Student: How does a nanobody grip a sheet where greasy side chains lie between acidic and basic ones? The target is small ribosomal subunit protein bS6 from Azobacteroides pseudotrichonymphae genomovar. CFP2.

Target: MNNYEAVFILTPVLSDEQVKETVNKFKDILIAEEAEIINEENWGLRKLSYPIQRKTTGFYFLLEFKSDSTIISKLETQFRRDEKVLRFLTFRQNKVFMEYALKRRNKLKETK

Starting nanobody: QVQLVESGGGLVQPGGSLRLSCAASGFDFELFAMNWVRQPPGKGLEWVSGIRALGGYTTYADSVEGRFTIIRDNDKKMVYLQMTSLKTEDTAVYYCAKDGPYDPEVDDDEDLFDSEGQGTQVTVSS

Backbone model:
């Protein structure tokens, strides 16, 4: 069991009700997989860093949840299948930035 | 292409203040938690502070809590570290770092950061 966050962006061409329904759909997916939803944040309509499908804005949401790692692929599959989702990323929350060295994921720095 | 460019370091006396900046490009900045890490002379990397994706929640190492403030500006794609009450122990190269997305294929609990910049030197001495 680990703590995760999912940040996702919904198309700006949704009504408030459609946004709520879409967010609730993903929350229900997590609950059905026995995740514990810790926090939900609505960041509203914001400018995208880069245009996506000709959109320059989107509705930004963050869900924080605790779950087994196996449900992450299920959640991401549902994000990918939903046409209302412009972009999504999931992160495992840092375990605690303790007295540690920077991790070696940077091995990929050897390639451009 | 991910780029993180730190600036704002310098020489400062104990008790002084300094504000570090990190300019980010090449990725969806808002979607990533951002961090400051530092490397004191002759030592390994030490995590300093973090700010969650989008913002709102900040975390600090015990050694800097109350003295340092991490700030993000999503519109300008900037992360800042406002440092006050600086001590000689704060001397280090400071790096801006972004978290990597979760990847179950790697299956590595210890991959905390995806990228970091070239760093900016902070020297606190009389």
């Amino acid at each position: 069991m680990n703590n995760y966050e999912a940040v996702f962006i919904l198309t700006p061409v949704l009504s408030d009700e459609q946004v709520k329904e879409t967010v609730n759909k993903f929350k229900d997916i997590l609950i059905a997989e026995e995740a514990e939803i810790i926090n939900e944040e609505n960041w509203g309509l914001r400018k995208l860093s880069y245009p996506i499908q000709r959109k320059t804005t989107g509705f930004y949401f963050l869900l924080e949840f605790k779950s087994d790692s196996t449900i992450i692929s299920k959640l991401e599959t549902q994000f990918r299948r939903d046409e209302k989702v412009l972009r999504f990323l999931t992160f495992r929350q840092n375990k605690v930035f303790m007295e540690y060295a920077l991790k070696r994921r940077n091995k990929l720095k050897e390639t451009k | 292409q991910v780029q993180l460019v730190e600036s704002g370091g310098g020489l400062v006396q104990p008790g002084g203040s300094l504000r570090l900046s990190c300019a980010a490009s090449g990725f969806d900045f808002e979607l990533f938690a951002m961090n400051w890490v530092r490397q004191p002379p002759g030592k390994g990397l030490e995590w300093v502070s973090g700010i969650r994706a989008l913002g709102g929640y900040t975390t600090y190492a015990d050694s800097v809590e109350g003295r340092f403030t991490i700030i993000r500006d999503n519109d300008k794609k900037m992360v800042y570290l406002q440092m006050t009450s600086l001590k000689t122990e704060d001397t280090a190269v400071y790096y801006c770092a972004k978290d990597g997305p979760y990847d179950p294929e790697v299956d590595d609990d210890e991959d905390l950061f995806d990228s970091e910049g070239q760093g900016t030197q902070v020297t606190v001495s009389s």

Tutor: Every structure here is computed, as is every verdict on binding; nothing is measured. Numbering runs sequentially along each chain, without an antibody scheme. Initially, binder L31, F32 and L54 cover a patch including target V7, W43, Y60, L89 and F91. Binder R52 pairs with target E41, and binder D28 with target R87.

Student: Is R52D with D109Q predicted to bind more strongly than the start?

Tutor: No, predicted binding weakens, so the start stays. Binder R52 and D109 originally form salt bridges with target E41 and R92. The mutant has no reliable pose. Aspartate may repel the nearby target glutamates, but neither change is tested alone.

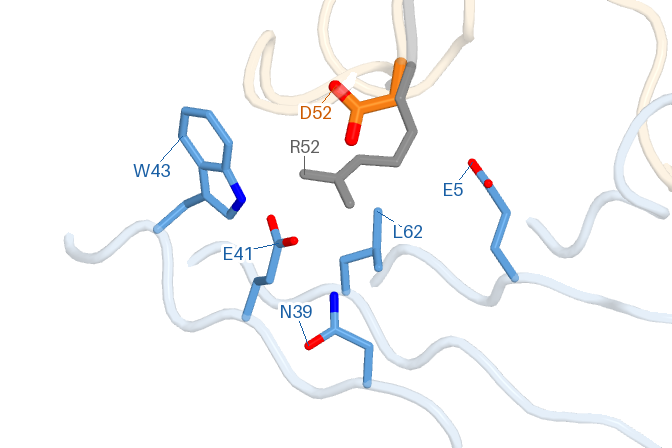
R52D overlaid on the earlier pose near target E5, E41 and L62, with the old side chain gray, the new orange and target residues blue. Throughout, dashed lines are the polar contacts of just the one model drawn; the text goes by what most predictions agree on, which may be fewer bonds.

Student: Is modelled binding lower or higher after R52K with L54I?

Tutor: Essentially the same, and neither is kept. In CDR2, the second binding loop, lysine bridges to target E5 instead of E41, plausibly trading one charge pair for another. Isoleucine still touches target V7, W43 and Y60, and adds F61.

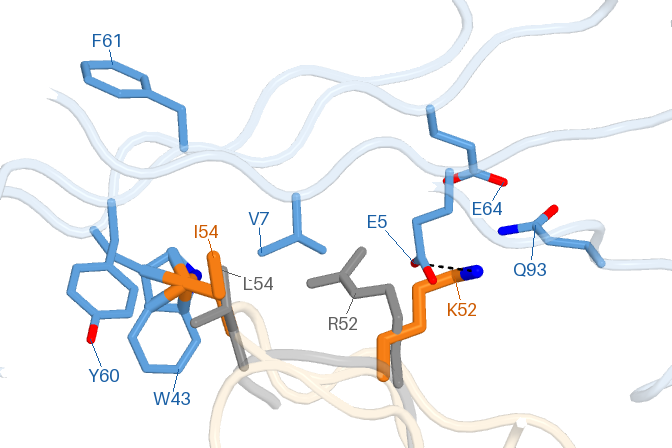
R52K and L54I near target E5, V7, W43 and Y60.

Student: Where does F113Y stand against the start?

Tutor: Level in the predictions, so it is dropped. This CDR3 ring leaves target F97 and only grazes N94, suggesting that its aromatic contact is dispensable.

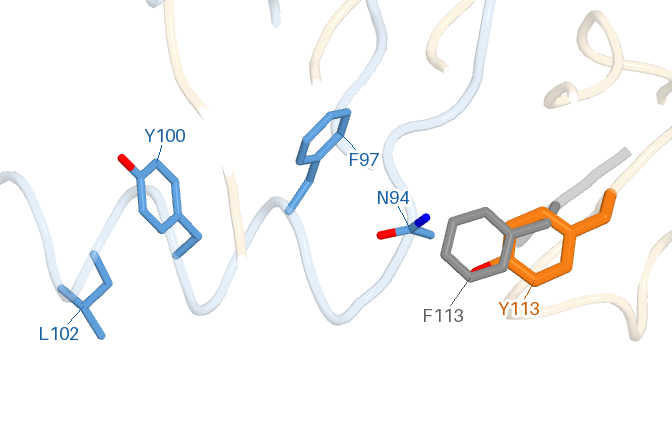
F113Y near target N94 and F97.

Student: Does Y57R strengthen computed binding?

Tutor: Yes, and this becomes the best design so far. The CDR2 tyrosine has no lasting contact, whereas arginine forms a salt bridge with target E64. Its long, positive side chain seems suited to this acidic edge. Elsewhere, binder D111 gains a bridge to target R92.

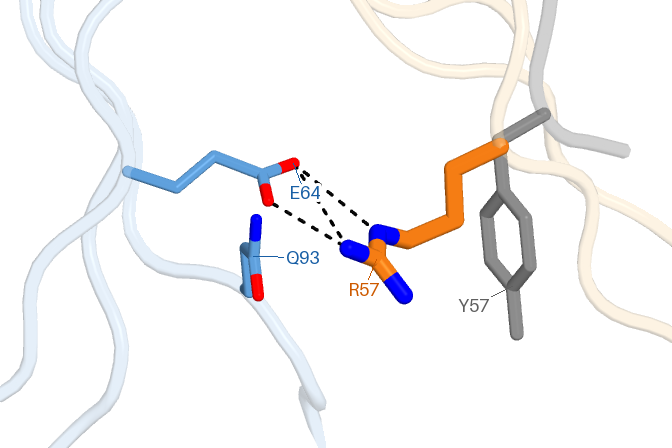
Y57R near target E64 and Q93.

Student: Building on that, do A53G and L54I lower or raise predicted binding?

Tutor: They lower it, and both are discarded. Glycine loses alanine's light touches on target V7, F91 and their neighbors, while isoleucine keeps target V7 and W43 but loses Y60 and L62. Thinner hydrophobic packing from either change could be responsible.

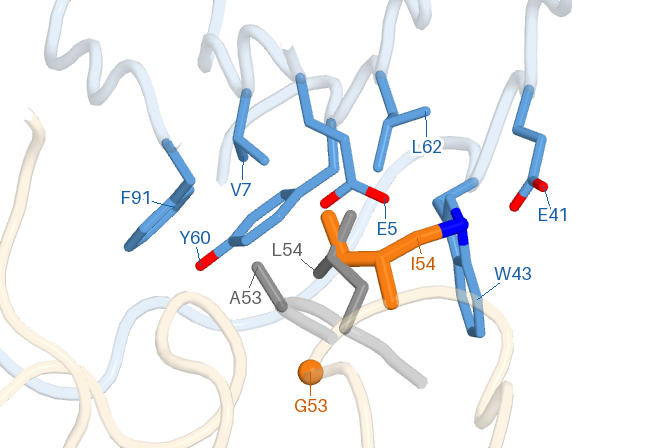
A53G and L54I near target V7, W43, Y60 and L62.

Student: Where does P101A rank against the best design so far?

Tutor: Level in modelled binding, so proline stays. It rests on target L89, and its backbone hydrogen-bonds to R105. Alanine only brushes target L89, T90 and F91, but binder Y102 gains contact with target R92, perhaps compensating.

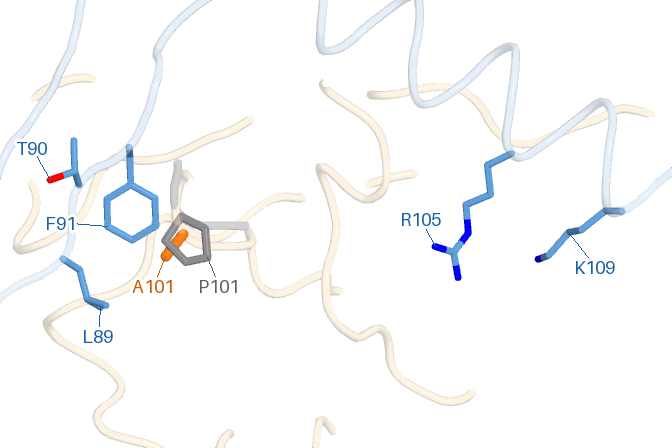
P101A near target L89, F91 and R105.

Student: Is stronger binding expected from D28E with E110D?

Tutor: Yes, and both carry forward. In CDR1, glutamate keeps the salt bridge to target R87 and the contact with Y50, loses a hydrogen bond to S49, and now also lies against R87. Its extra methylene may improve the fit. The shorter binder D110 loses a bridge to target K103. This pair alone cannot assign credit.

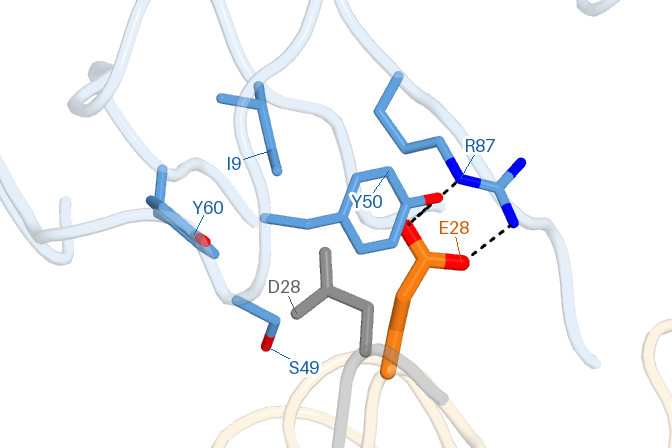
D28E near target S49, Y50 and R87.

Student: Is computed binding lower or higher after E30W with D99F?

Tutor: Far lower, so neither stays. Tryptophan touches target W43, R46 and Y60 but gives up hydrogen bonds to S49 and Y60. Binder position 99 leaves target F91 for M98. Lost polar bonds or poorly accommodated bulk could explain the drop.

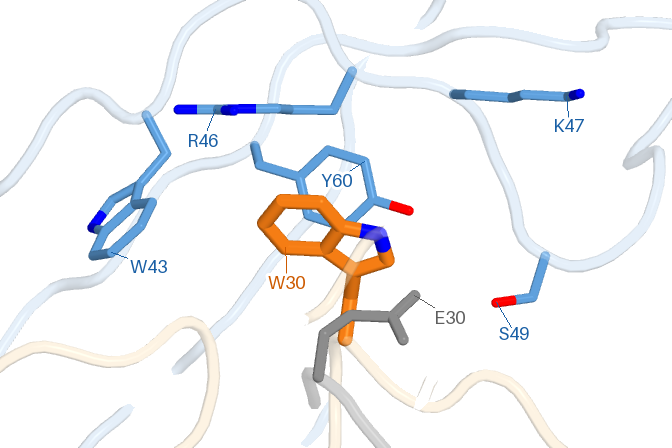
E30W near target W43, R46, S49 and Y60.

Student: Where does E28D alone stand?

Tutor: Behind the best design so far in predicted binding, so glutamate stays. Aspartate keeps the same target partners, Y50 and R87, but the pose shifts and binder E30 loses its hydrogen bond to target Y60. Length matters here, perhaps by letting the acid reach without displacing its loop.

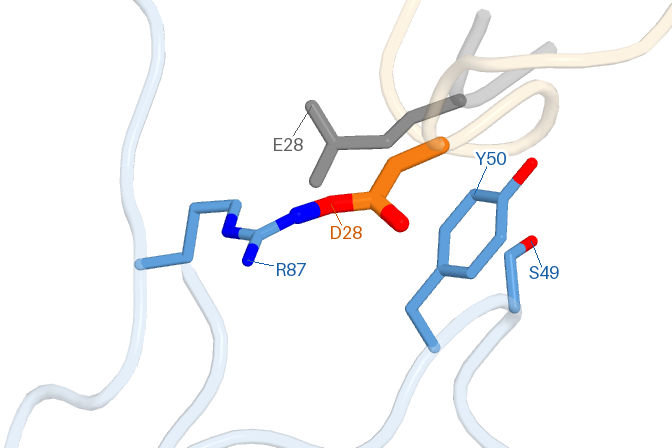
E28D near target Y50 and R87.

Student: Does E28D combined with L54I give stronger modelled binding?

Tutor: No, it weakens greatly, and both are rejected. Aspartate still pairs with target R87, but isoleucine retains only target W43, losing V7, Y60 and L62. Binder L31 also loses target V7. The drop exceeds that of E28D alone, suggesting that isoleucine's branching near the backbone fits poorly here, although it is tolerated alongside R52K.

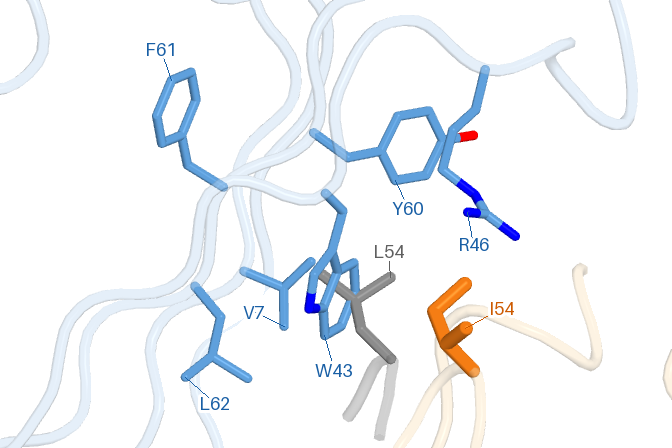
L54I near target V7, W43, Y60 and L62.

Student: Is predicted binding lower or higher with A33P and D110E?

Tutor: Much higher, making this the best design so far. Proline in CDR1 presses against target F91, which alanine only skims, and the restored glutamate touches target K103. The pose shifts, with binder R52 leaving target E41 for a bridge to E5 and a hydrogen bond to Q93. Proline's compact ring may suit the aromatic surface, but either change could contribute.

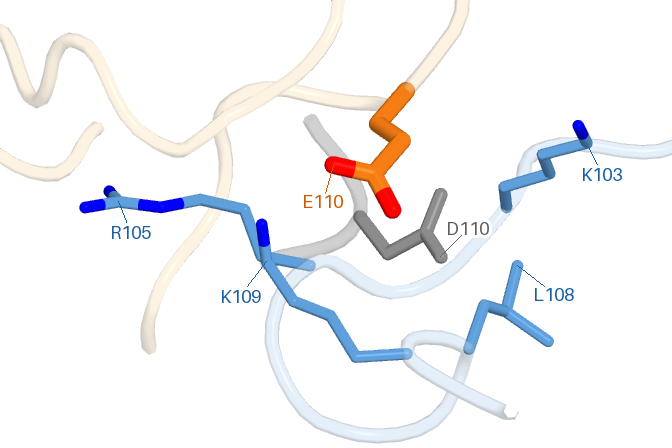
D110E near target K103 and R105, with the old binder laid onto the new pose.

Student: Where does R52Y with L112V stand against that design?

Tutor: Level by computation, and neither is adopted. Tyrosine loses the salt bridges to target E5 and E64, yet touches both and hydrogen-bonds to E64, so positive charge seems optional here. Valine gives up leucine's packing against target R92, Q93 and N94. New contacts from binder V37 and F113 to target L102 may offset that.

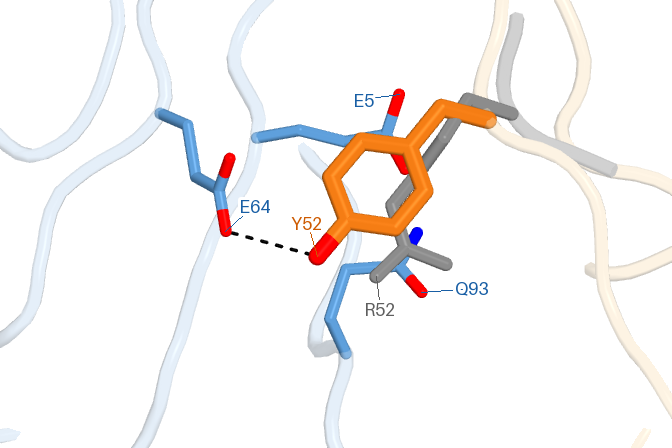
R52Y near target E5, E64 and Q93.

Student: Do V106S and D107E bring stronger predicted binding?

Tutor: No, it matches the best design so far, which stays. Both CDR3 positions lose backbone hydrogen bonds to target R92. In the shifted pose, binder P101 and Y102 settle on target F91, possibly making up the difference.

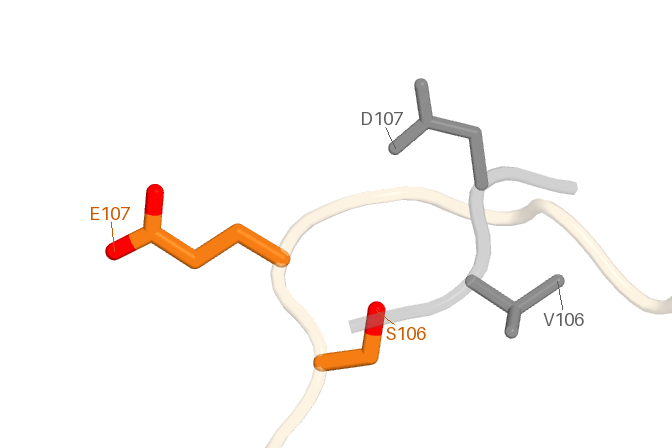
V106S and D107E, with the old binder laid onto the new pose and no target residue close enough to draw.

Student: Does modelled binding fall or rise after N35E with L112Y?

Tutor: Neither appreciably, so they are set aside. Binder N35 hardly meets target N94, and glutamate finds no steady partner. Tyrosine trades leucine's contacts with target R92, Q93 and N94 for Y100, again suggesting that binder position 112 is adaptable.

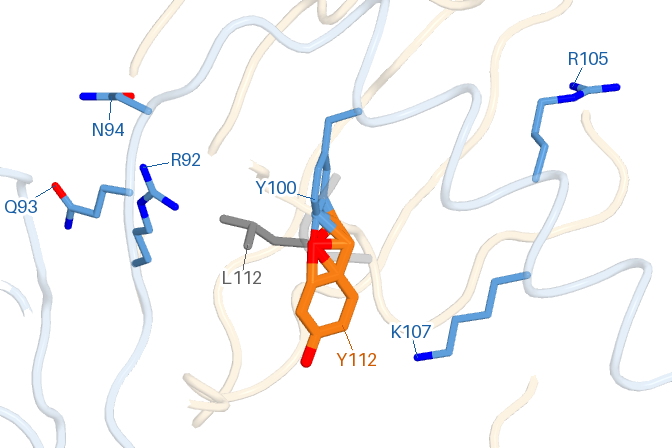
L112Y near target R92, N94 and Y100.

Student: Where does E30D with D108S place?

Tutor: Level in expected binding, and neither is retained. Binder position 30 swaps a hydrogen bond to target S49 for a salt bridge with R46, while serine loses bonds to target N2 and R92. The pose shifts, and gains may cancel losses.

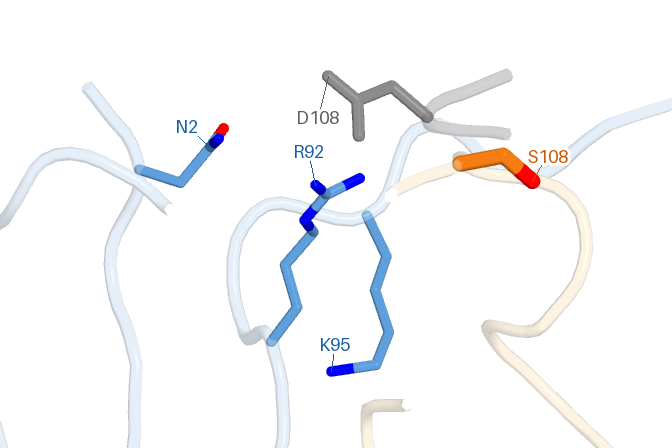
D108S near target N2 and R92.

Student: Does P33L strengthen predicted binding?

Tutor: No, it weakens sharply, so proline stays. Leucine also lies against target F91, so that contact alone cannot explain the result. The pose moves, and binder R52 returns to target E41, losing its bonds to E5 and Q93. Proline's size or rigidity probably supports the better arrangement.

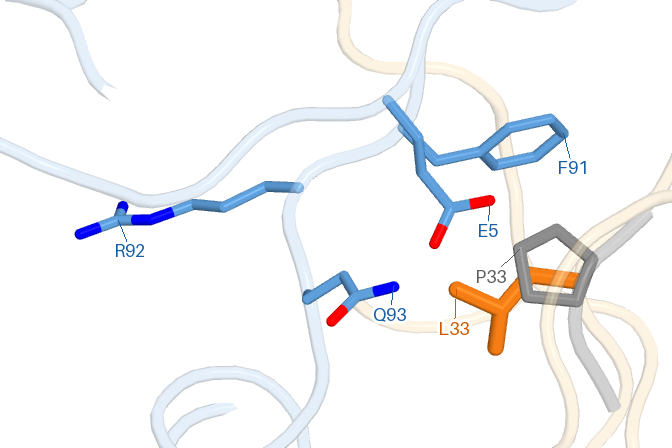
P33L near target E5, F91 and Q93.

Student: Which design is best overall?

Tutor: The one carrying D28E, A33P and Y57R, with binder position 110 back at glutamate. It is predicted to bind far better than the start, with a confidently modelled interface.

Final nanobody: QVQLVESGGGLVQPGGSLRLSCAASGFEFELFPMNWVRQPPGKGLEWVSGIRALGGRTTYADSVEGRFTIIRDNDKKMVYLQMTSLKTEDTAVYYCAKDGPYDPEVDDDEDLFDSEGQGTQVTVSS

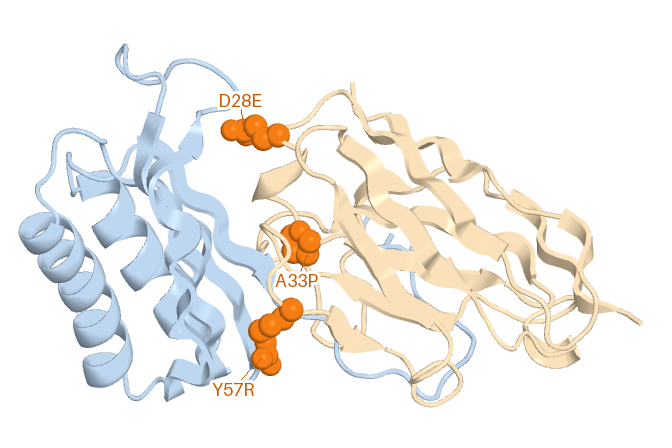
The final complex, with the target pale blue, the binder pale orange and side chains differing from the start as orange spheres.

Student: What does this target want from a binder?

Tutor: The predictions favor a closely fitted hydrophobic center: binder P33 against target F91, and leucine at binder 54 against target V7, W43 and Y60. Binder L31, F32 and Y102 also cover the sheet, though no mutant tests them. Around that center, they favor long charged side chains, with binder E28 reaching target R87 and binder R57 reaching target E64. Binder position 52 appears to suit a hydrogen-bond donor facing the target's glutamates, while much of CDR3 tolerates substitution.

They disfavor aspartate at binder 28 and leucine at 33. Isoleucine at 54 is risky, depending on its background. Glycine at 53, aspartate at 52 with glutamine at 109, and large aromatics at 30 and 99 also look worth avoiding, though that evidence comes only from paired changes.